# Substitutions in a minibinder against an aminoglycoside phosphotransferase domain

The target is an aminoglycoside phosphotransferase domain-containing protein from Actinomycetes.

Target sequence: MCPVEVPGAVLRVAGDAWSADTEGLSGQIWRADGCYVKRAATDEHARLRWLGSRFEVPAVLAFEDGWLVLQDVGAPSLAAVEPVRAGTVLGTVLRELHSVPWQECPFDSRVAVAVEKARHNVEAGLVDPDDFDDEHLGTSPEELFEKLVAAAPADEDLVVVHGDFCPPNVLVRPDGSTVVIDVGRLGVADRHHDLALVHRELGEEAAAAFDRAYGLVPDPAKLYWYRLLDEFF

Starting binder sequence: PSEFLRKKKASVIALIDRFVKRARAMGLPEAVVERALRIKRALLAELEEVKDDPISYNYALLTYRYYMKKHLREYRAELHQ

Modelled complex:
């Protein structure tokens, strides 16, 4: 991989003594003194700037040329917490996020926008059928996209969605307060855009705890559709 | 582990292994392949730690499937930039 020159504003804030994230699970995140550095993070930066006065997210310390420097919150994620307890915390946090007024949010993730992005990804060869969930293996991206369009919801229960809401993206401080991270997909969409991903990522017992804390039983047809949508991303 | 959990483990491992095979056939940088292998090693280590707790076992499978899906998204984004 050819090195990319790091912008001066990033070096001034983060220094030059970087290490790969200690979990070692992303090639676009580094740890530095008191901060995290992310590459190719323009969408996340835009969402953090909007959301940061409205919800608990990491502080933006610098941004230049797609390089983002964020506060190191120093807390573990809900992936390290017992699953049923994690489900309850996730439900509480998402209920709060979905209560942020959506009318002022400038990022559009409604069905029409999401379907057009999915179409683009299919046409651009960005959807690999080998990456599909087991229930869709053996189906071409084009055939699966036809199903997506045919089953698209007619109505949308709009909120500000995280777009990637799951246990790894919620940090929990020792005092029990939470910080939401990885908001690059945040936008206005039906609440089921988030609920489908949560239900996919939690086991049955944790998902039940989530639903109780969130305060809504999801629509099964919408859970199916938004899970299908995710196959294209 | 139950048959349900064994099938889920096989599914997650297959997702990773299919990517590694595909990435090597395409001649992608070893760093991309190694990241997927690191996800696989971390999953297997955590499954051993929680092998006697089916709820935590399932949670680990779902968490590392998410990490692998995220790796695929990041890789695809880089291909088109």
């Amino acid at each position: 991989m050819c090195p990319v020159e790091v912008p001066g504003a990033v070096l001034r804030v983060a220094g030059d003594a970087w290490s790969a994230d200690t979990e070692g699970l992303s090639g676009q995140i580094w740890r530095a003194d008191g901060c995290y550095v992310k590459r190719a993070a323009t969408d996340e930066h835009a969402r953090l700037r909007w959301l940061g006065s409205r919800f608990e997210v990491p502080a933006v310390l610098a941004f230049e040329d797609g390089w983002l420097v964020l506060q190191d919150v120093g807390a573990p994620s809900l992936a390290a917490v017992e699953p049923v307890r994690a489900g309850t915390v996730l439900g509480t946090v998402l209920r709060e996020l979905h209560s942020v007024p959506w009318q002022e949010c400038p990022f559009d993730s409604r069905v029409a926008v999401a379907v057009e992005k999915a179409r683009h990804n299919v046409e651009a060869g960005l959807v690999d059928p080998d990456d599909f969930d087991d229930e869709h293996l053996g189906t071409s991206p084009e055939e699966l996209f036809e199903k997506l369009v045919a089953a698209a919801p007619a109505d949308e229960d709009l909120v500000v969605v995280h777009g990637d809401f799951c246990p790894p993206n919620v940090l929990v401080r020792p005092d029990g307060s939470t910080v939401v991270i990885d908001v690059g997909r945040l936008g206005v969409a039906d609440r089921h855009h988030d609920l489908a991903l949560v239900h996919r990522e939690l086991g049955e017992e944790a998902a039940a705890a989530f639903d109780r804390a969130y305060g809504l039983v999801p629509d099964p047809a919408k859970l199916y559709w938004y899970r299908l949508l995710d196959e294209f991303f | 582990p139950s048959e349900f959990l064994r099938k889920k483990k096989a599914s997650v491992i297959a997702l990773i292994d299919r990517f590694v095979k595909r990435a090597r056939a395409m001649g992608l940088p070893e760093a991309v392949v190694e990241r997927a292998l690191r996800i696989k090693r971390a999953l297997l280590a955590e499954l051993e730690e929680v092998k006697d707790d089916p709820i935590s076992y399932n949670y680990a499978l779902l968490t590392y499937r998410y990490y692998m899906k995220k790796h695929l998204r990041e890789y695809r984004a880089e291909l088109h930039q």

All structures and binding effects described here are computational predictions, not experimental measurements.

1. The binder substitution Ser11→His, in helix 1, is predicted to impair binding severely relative to the starting design, which serves as the first reference. Histidine keeps serine's hydrogen bond to target Asp134, but other contacts shift: binder Arg18 gains a salt bridge to target Asp131, while Arg22 loses its bridge to target Asp130 and Leu72 its packing against Asp131. The larger ring may disturb the fit along this acidic stretch. Ser11 stays.

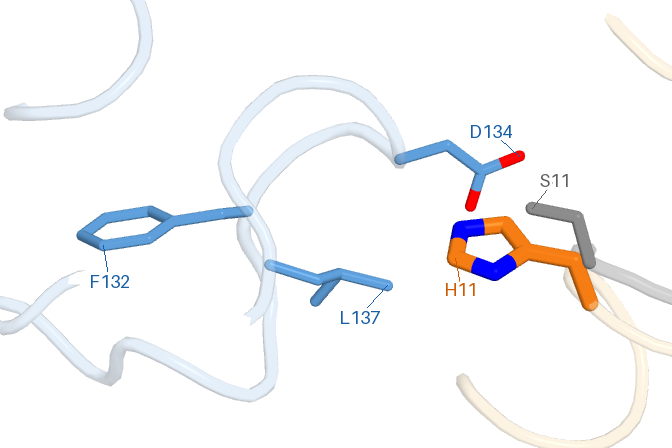
Ser11→His, with the old side chain in gray, the new one in orange, and target Phe132, Asp134 and Leu137 in blue. The close-ups each come from a single predicted structure, whose polar contacts are dashed; only those that persist from model to model count as bonds in the text.

2. Together, Arg22→His in helix 1 and Arg76→Trp in helix 3 are predicted to destabilize the complex greatly. In the reference, binder Arg22 pairs with target Asp128, Asp130 and Asp131, and Arg76 also pairs with Asp131. The variant cannot be placed reliably on the target and is dropped. Removing positive charge from beside these carboxylates is a plausible cause.

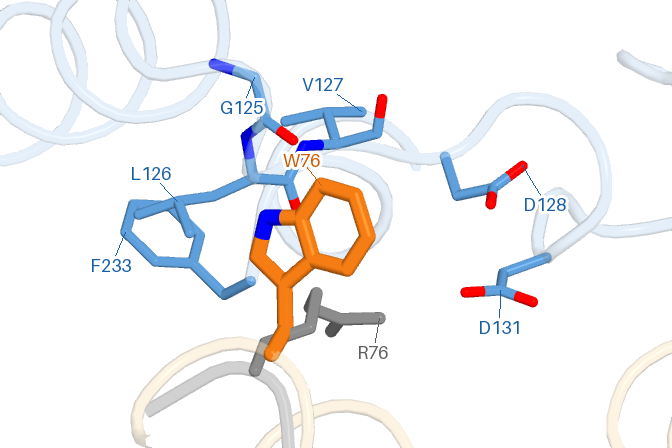
Arg76→Trp, overlaid on the reference pose, near target Leu126, Asp128, Asp131 and Phe233.

3. A variant combining Arg22→Lys with Tyr75→Val in helix 3 is predicted to improve binding. Lysine preserves the charge and the salt bridges to target Asp128 and Asp131, though not to Asp130. Binder position 75 makes no consistent target contact before or after. The contacts do not explain the gain, and neither substitution can be credited alone. This variant becomes the reference.

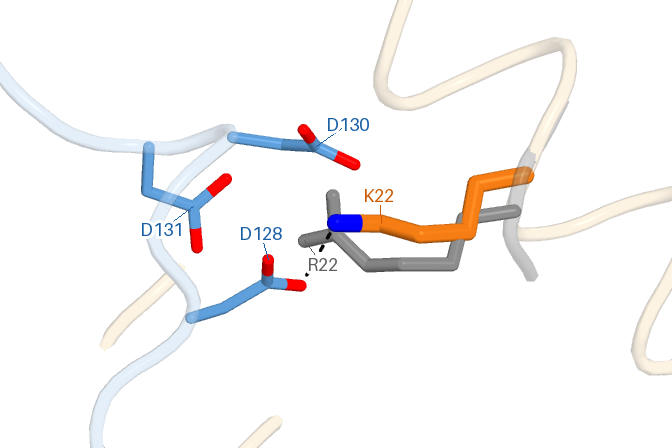
Arg22→Lys beside target Asp128, Asp130 and Asp131.

4. Pairing Arg35→Lys in helix 2 with Leu62→Arg in helix 3 is predicted to diminish binding sharply. In the reference, binder Arg35 rests against target Leu25, and Leu62 against target Glu201 and Leu202. No dependable pose emerges for the variant. A long, charged side chain may fit poorly where leucine packs, although Lys35 could also contribute. Neither is kept.

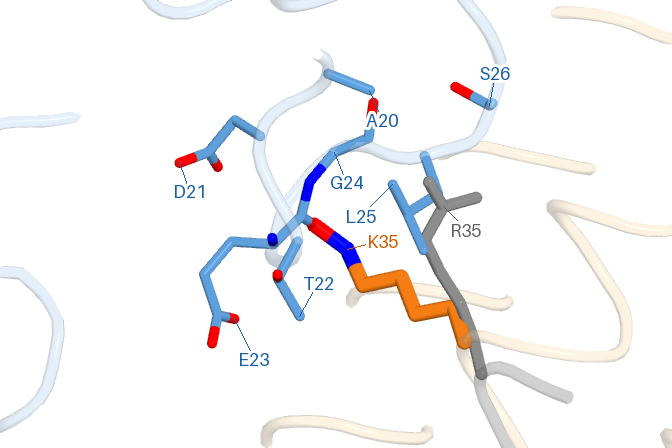
Arg35→Lys alongside the target segment from Ala20 to Ser26.

5. The helix 3 substitutions Glu74→Asn and Arg76→Ala are predicted to destabilize the complex markedly. Beforehand, binder Glu74 lies against target Leu25 and Arg76 forms a salt bridge with target Asp131; afterward, the binding geometry is uncertain. As in variant 2, a large setback accompanies the removal of Arg76, suggesting that its charge matters, though neither variant isolates it. The reference stands.

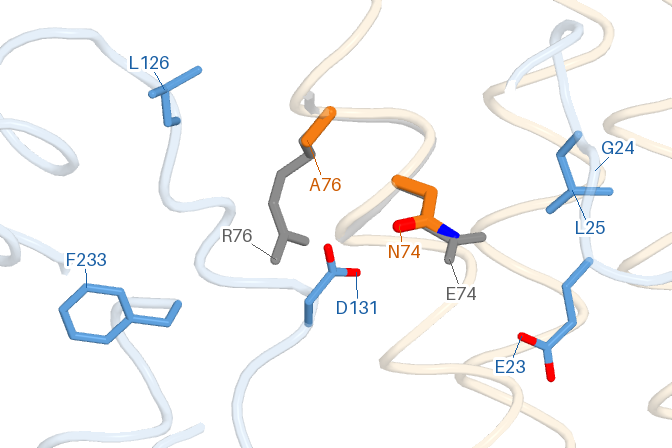
Glu74→Asn and Arg76→Ala with target Leu25, Leu126, Asp131 and Phe233.

6. Tyr67→Phe with Glu74→Tyr, both in helix 3, is predicted to impair binding. Phenylalanine retains the packing against target Pro168, while position 74 moves its contact from target Leu25 to Ser26. Binder Glu78 loses its hydrogen bond to target Gln28, and Lys22 switches from target Asp131 to Asp130. The bulky Tyr74 may unsettle its surroundings, but this pair cannot establish that. Both substitutions are discarded.

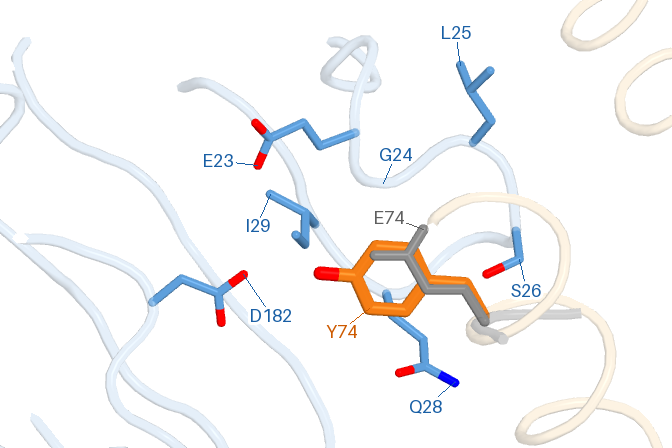
Glu74→Tyr near target Leu25, Ser26, Gln28 and Asp182.

7. In helix 1, Arg18→Asn and the reversion Lys22→Arg are predicted to diminish binding greatly. Binder Arg18 hydrogen-bonds to the backbone of target Asp130, which the shorter asparagine hardly reaches. Arg22 keeps lysine's salt bridges, but binder Ser11 and Leu72 lose their contacts with target Asp134 and Asp131, respectively. Shortening residue 18 may loosen the hold on this region, with the reversion possibly adding to the cost. The reference is unchanged.

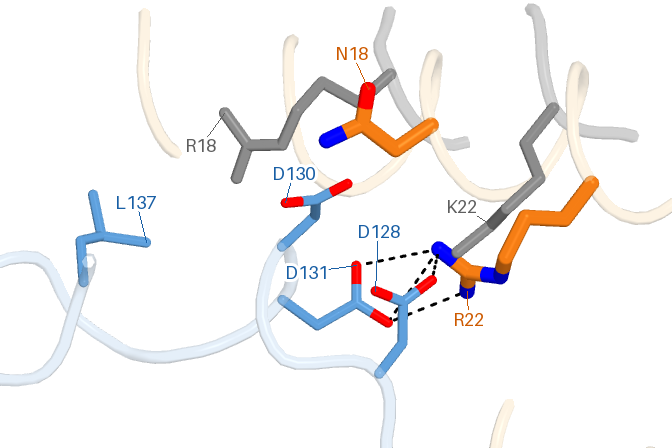
Arg18→Asn and Lys22→Arg facing target Asp128, Asp130, Asp131 and Leu137.

8. On its own, Leu72→Asn in helix 3 is predicted to stabilize the complex. Leucine simply packs against target Asp131, whereas asparagine maintains that contact and adds hydrogen bonds to Asp128 and Asp131. Nearby, binder Lys22 trades target Asp131 for Asp130. An amide that donates hydrogen bonds probably suits these carboxylates better than a hydrocarbon, which screens them from water without offering a polar partner. Asn72 joins the reference.

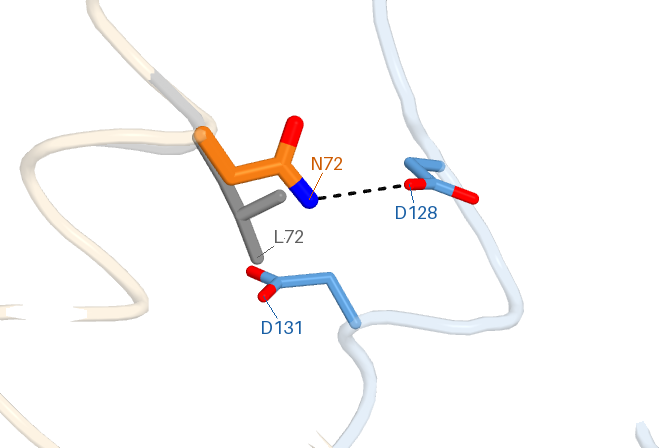
Leu72→Asn next to target Asp128 and Asp131.

9. Tyr59→Arg, in helix 3, is predicted to impair binding heavily. The tyrosine hydrogen-bonds to the backbone of target Leu78 and nestles against Ala79, Pro83 and Pro167. With arginine, the binder has no well-defined placement. This largely nonpolar patch appears to prefer an aromatic ring with a polar tip to a flexible, charged chain, and Tyr59 is retained.

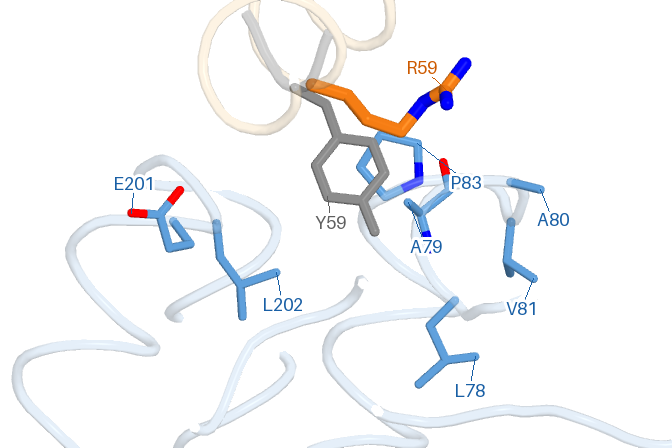
Tyr59→Arg, superimposed on the reference pose, among target Leu78, Ala79, Pro83 and Leu202.

10. Combining Ile55→Val and Tyr66→Val in helix 3 is predicted to destabilize the complex severely. Binder Ile55 ordinarily touches target Pro83 and Glu205. Tyr66 hydrogen-bonds to target Asp164 and Asn169 while fitting against Cys166, Pro168 and Glu201. The variant's contacts cannot be assigned, but valine has neither tyrosine's reach nor its hydroxyl, making position 66 the likelier, though unproven, cause. Neither valine is carried forward.

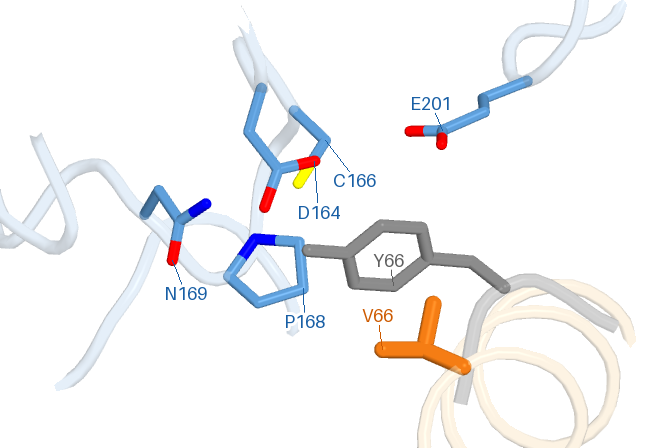
Tyr66→Val with target Asp164, Cys166, Pro168, Asn169 and Glu201.

11. Phe4→Lys in helix 1, together with Glu78→Ala in helix 3, is predicted to boost binding. Position 4 has no persistent target contact in either form. Alanine just grazes target Gln28, giving up glutamate's hydrogen bond there, its salt bridge to target Arg39 and its packing against Leu25. These contacts do not account for the result, although both substitutions make the binder more positive, which may suit the acidic site. Both enter the reference.

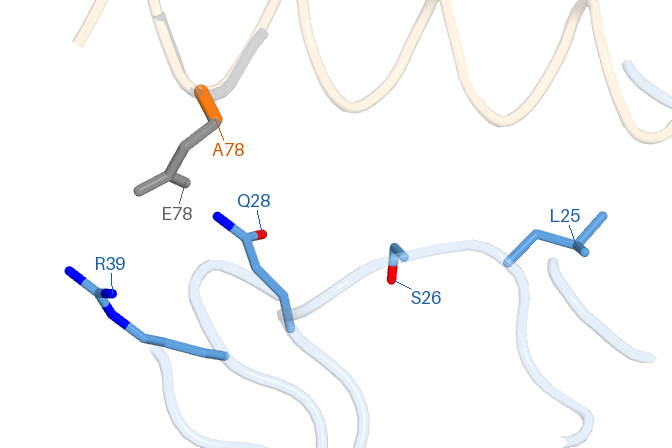
Glu78→Ala near target Leu25, Ser26, Gln28 and Arg39.

12. Near the binder's C-terminus, His80→Met is predicted to leave binding essentially unchanged. Both side chains lean on target Leu126, so this contact seems to need nothing specific to the imidazole ring. The reference keeps His80.

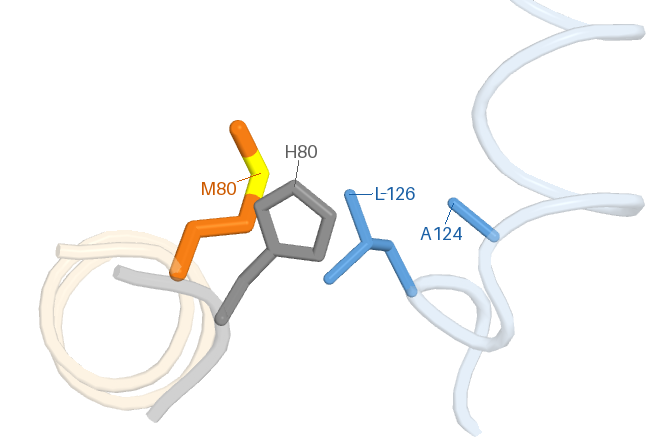
His80→Met beside target Ala124 and Leu126.

13. The neighboring helix 3 substitutions Ile55→Met and Ser56→Lys have little predicted effect on binding. Methionine keeps isoleucine's contacts with target Pro83 and Glu205 and extends to Val84. Lysine settles against Pro83, which serine only skims. The cost of ordering these flexible side chains may offset the added packing, and neither is adopted.

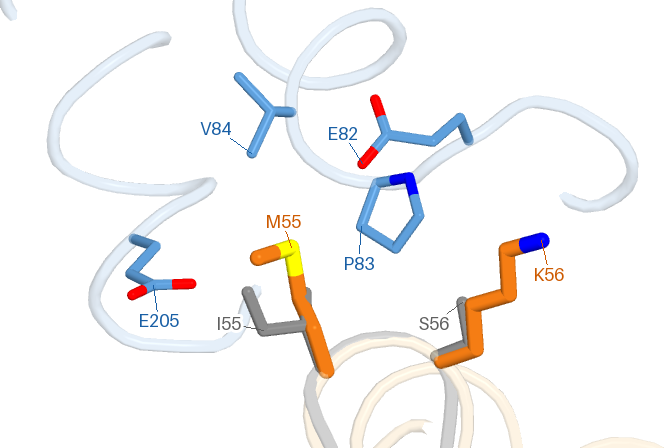
Ile55→Met and Ser56→Lys with target Glu82, Pro83, Val84 and Glu205.

14. With Ser56→Ile and His71→Tyr in helix 3, predicted binding stays about the same. Isoleucine makes fuller contact with target Pro83, and tyrosine brushes target Leu25 and Ser26, where histidine has no lasting contact. Binder Lys69 meanwhile loses its salt bridge to target Asp131. Extra packing at Pro83 again brings no net benefit, and the reference holds.

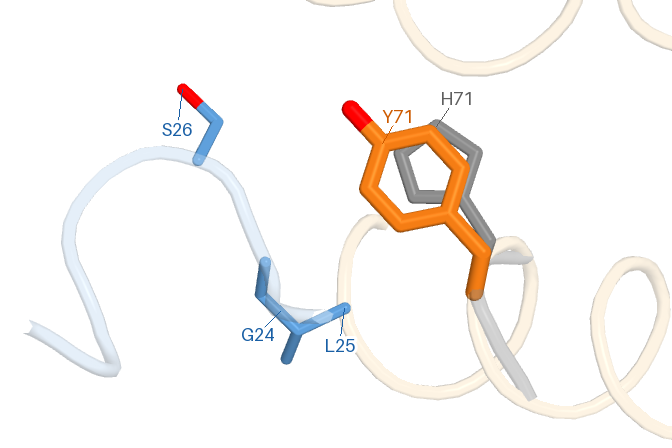
His71→Tyr near target Gly24, Leu25 and Ser26.

15. Leu62→Phe plus Glu74→Ser, in helix 3, is predicted to diminish binding. Phenylalanine keeps contact with target Glu201 but exchanges Leu202 for Arg200, while position 74 remains at the fringe of target Ser26. Binder Arg65 and Lys69 gain salt bridges, yet Tyr66 loses its packing against target Glu201 and Asn72 its hydrogen bond to target Asp131. The larger ring may shift the helix, although a cost from Ser74 cannot be excluded. The variant is set aside.

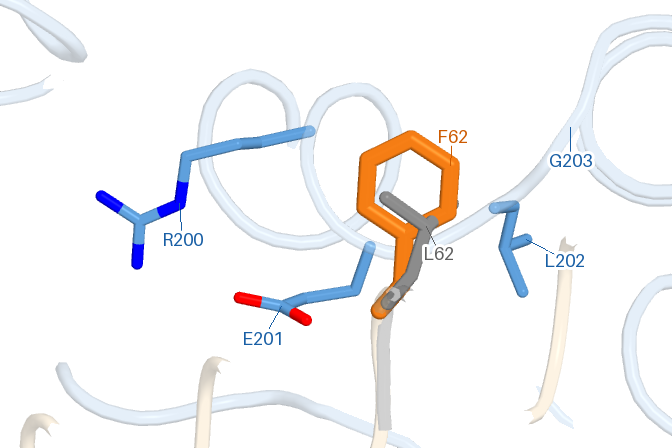
Leu62→Phe against target Arg200, Glu201, Leu202 and Gly203.

16. Tyr67→Phe alone is predicted to neither stabilize nor destabilize the complex appreciably. Either ring sits against target Pro168, so the hydroxyl appears dispensable. This points to Glu74→Tyr as the likelier source of the loss in variant 6, although the reference has since changed. Tyr67 stays.

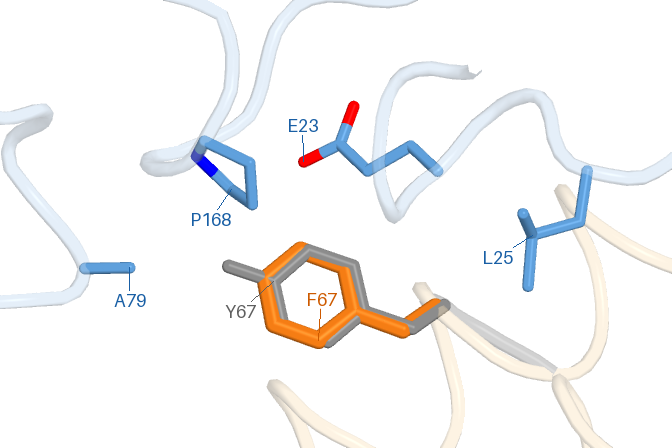
Tyr67→Phe with target Glu23, Leu25, Ala79 and Pro168.

The best design overall is variant 11, which carries Phe4→Lys, Arg22→Lys, Leu72→Asn, Tyr75→Val and Glu78→Ala. Together these substitutions are predicted to improve binding greatly over the start, and the interface is modelled with confidence.

Final binder sequence: PSEKLRKKKASVIALIDRFVKKARAMGLPEAVVERALRIKRALLAELEEVKDDPISYNYALLTYRYYMKKHNREVRAALHQ

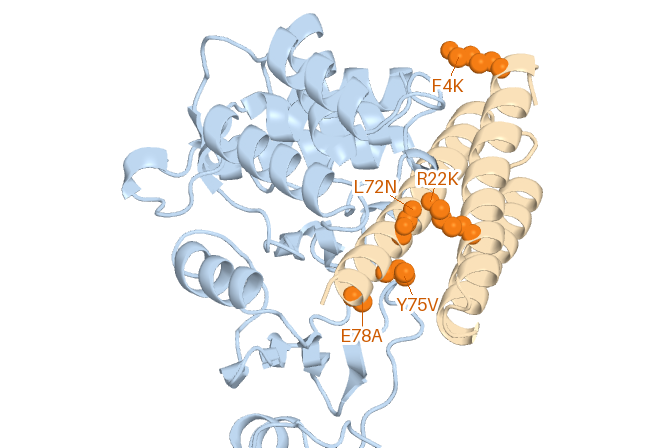
The final complex, with the target in pale blue, the binder in pale orange and the side chains that differ from the start as orange spheres.

Against this target, the predictions favor positive charges and hydrogen-bond donors facing the acidic stretch from Asp128 to Asp134. The binder supplies them through a small Ser11, basic Arg18, Lys22, Lys69 and Arg76, and Asn72, the only improvement traced to a single substitution.

Along binder helix 3, they favor tyrosines at 59 and 66, which combine packing near target Pro83, Pro167 and Pro168 with hydrogen bonds, and a leucine at 62 against target Leu202. Binder Lys70 and Arg73 pair with target Asp182 and Asp164, though no variant tests them. Positions 55, 56, 67, 71 and 80 tolerate the alternatives tried, and the gains at 4, 22, 75 and 78 are seen only in pairs.

The predictions argue against histidine at binder position 11 and arginine at 59. Less directly, paired substitutions caution against removing Arg18 or Arg76, shrinking Tyr66, enlarging Leu62 or replacing Glu74. Matching the target's local chemistry appears to matter more than simply adding contacts.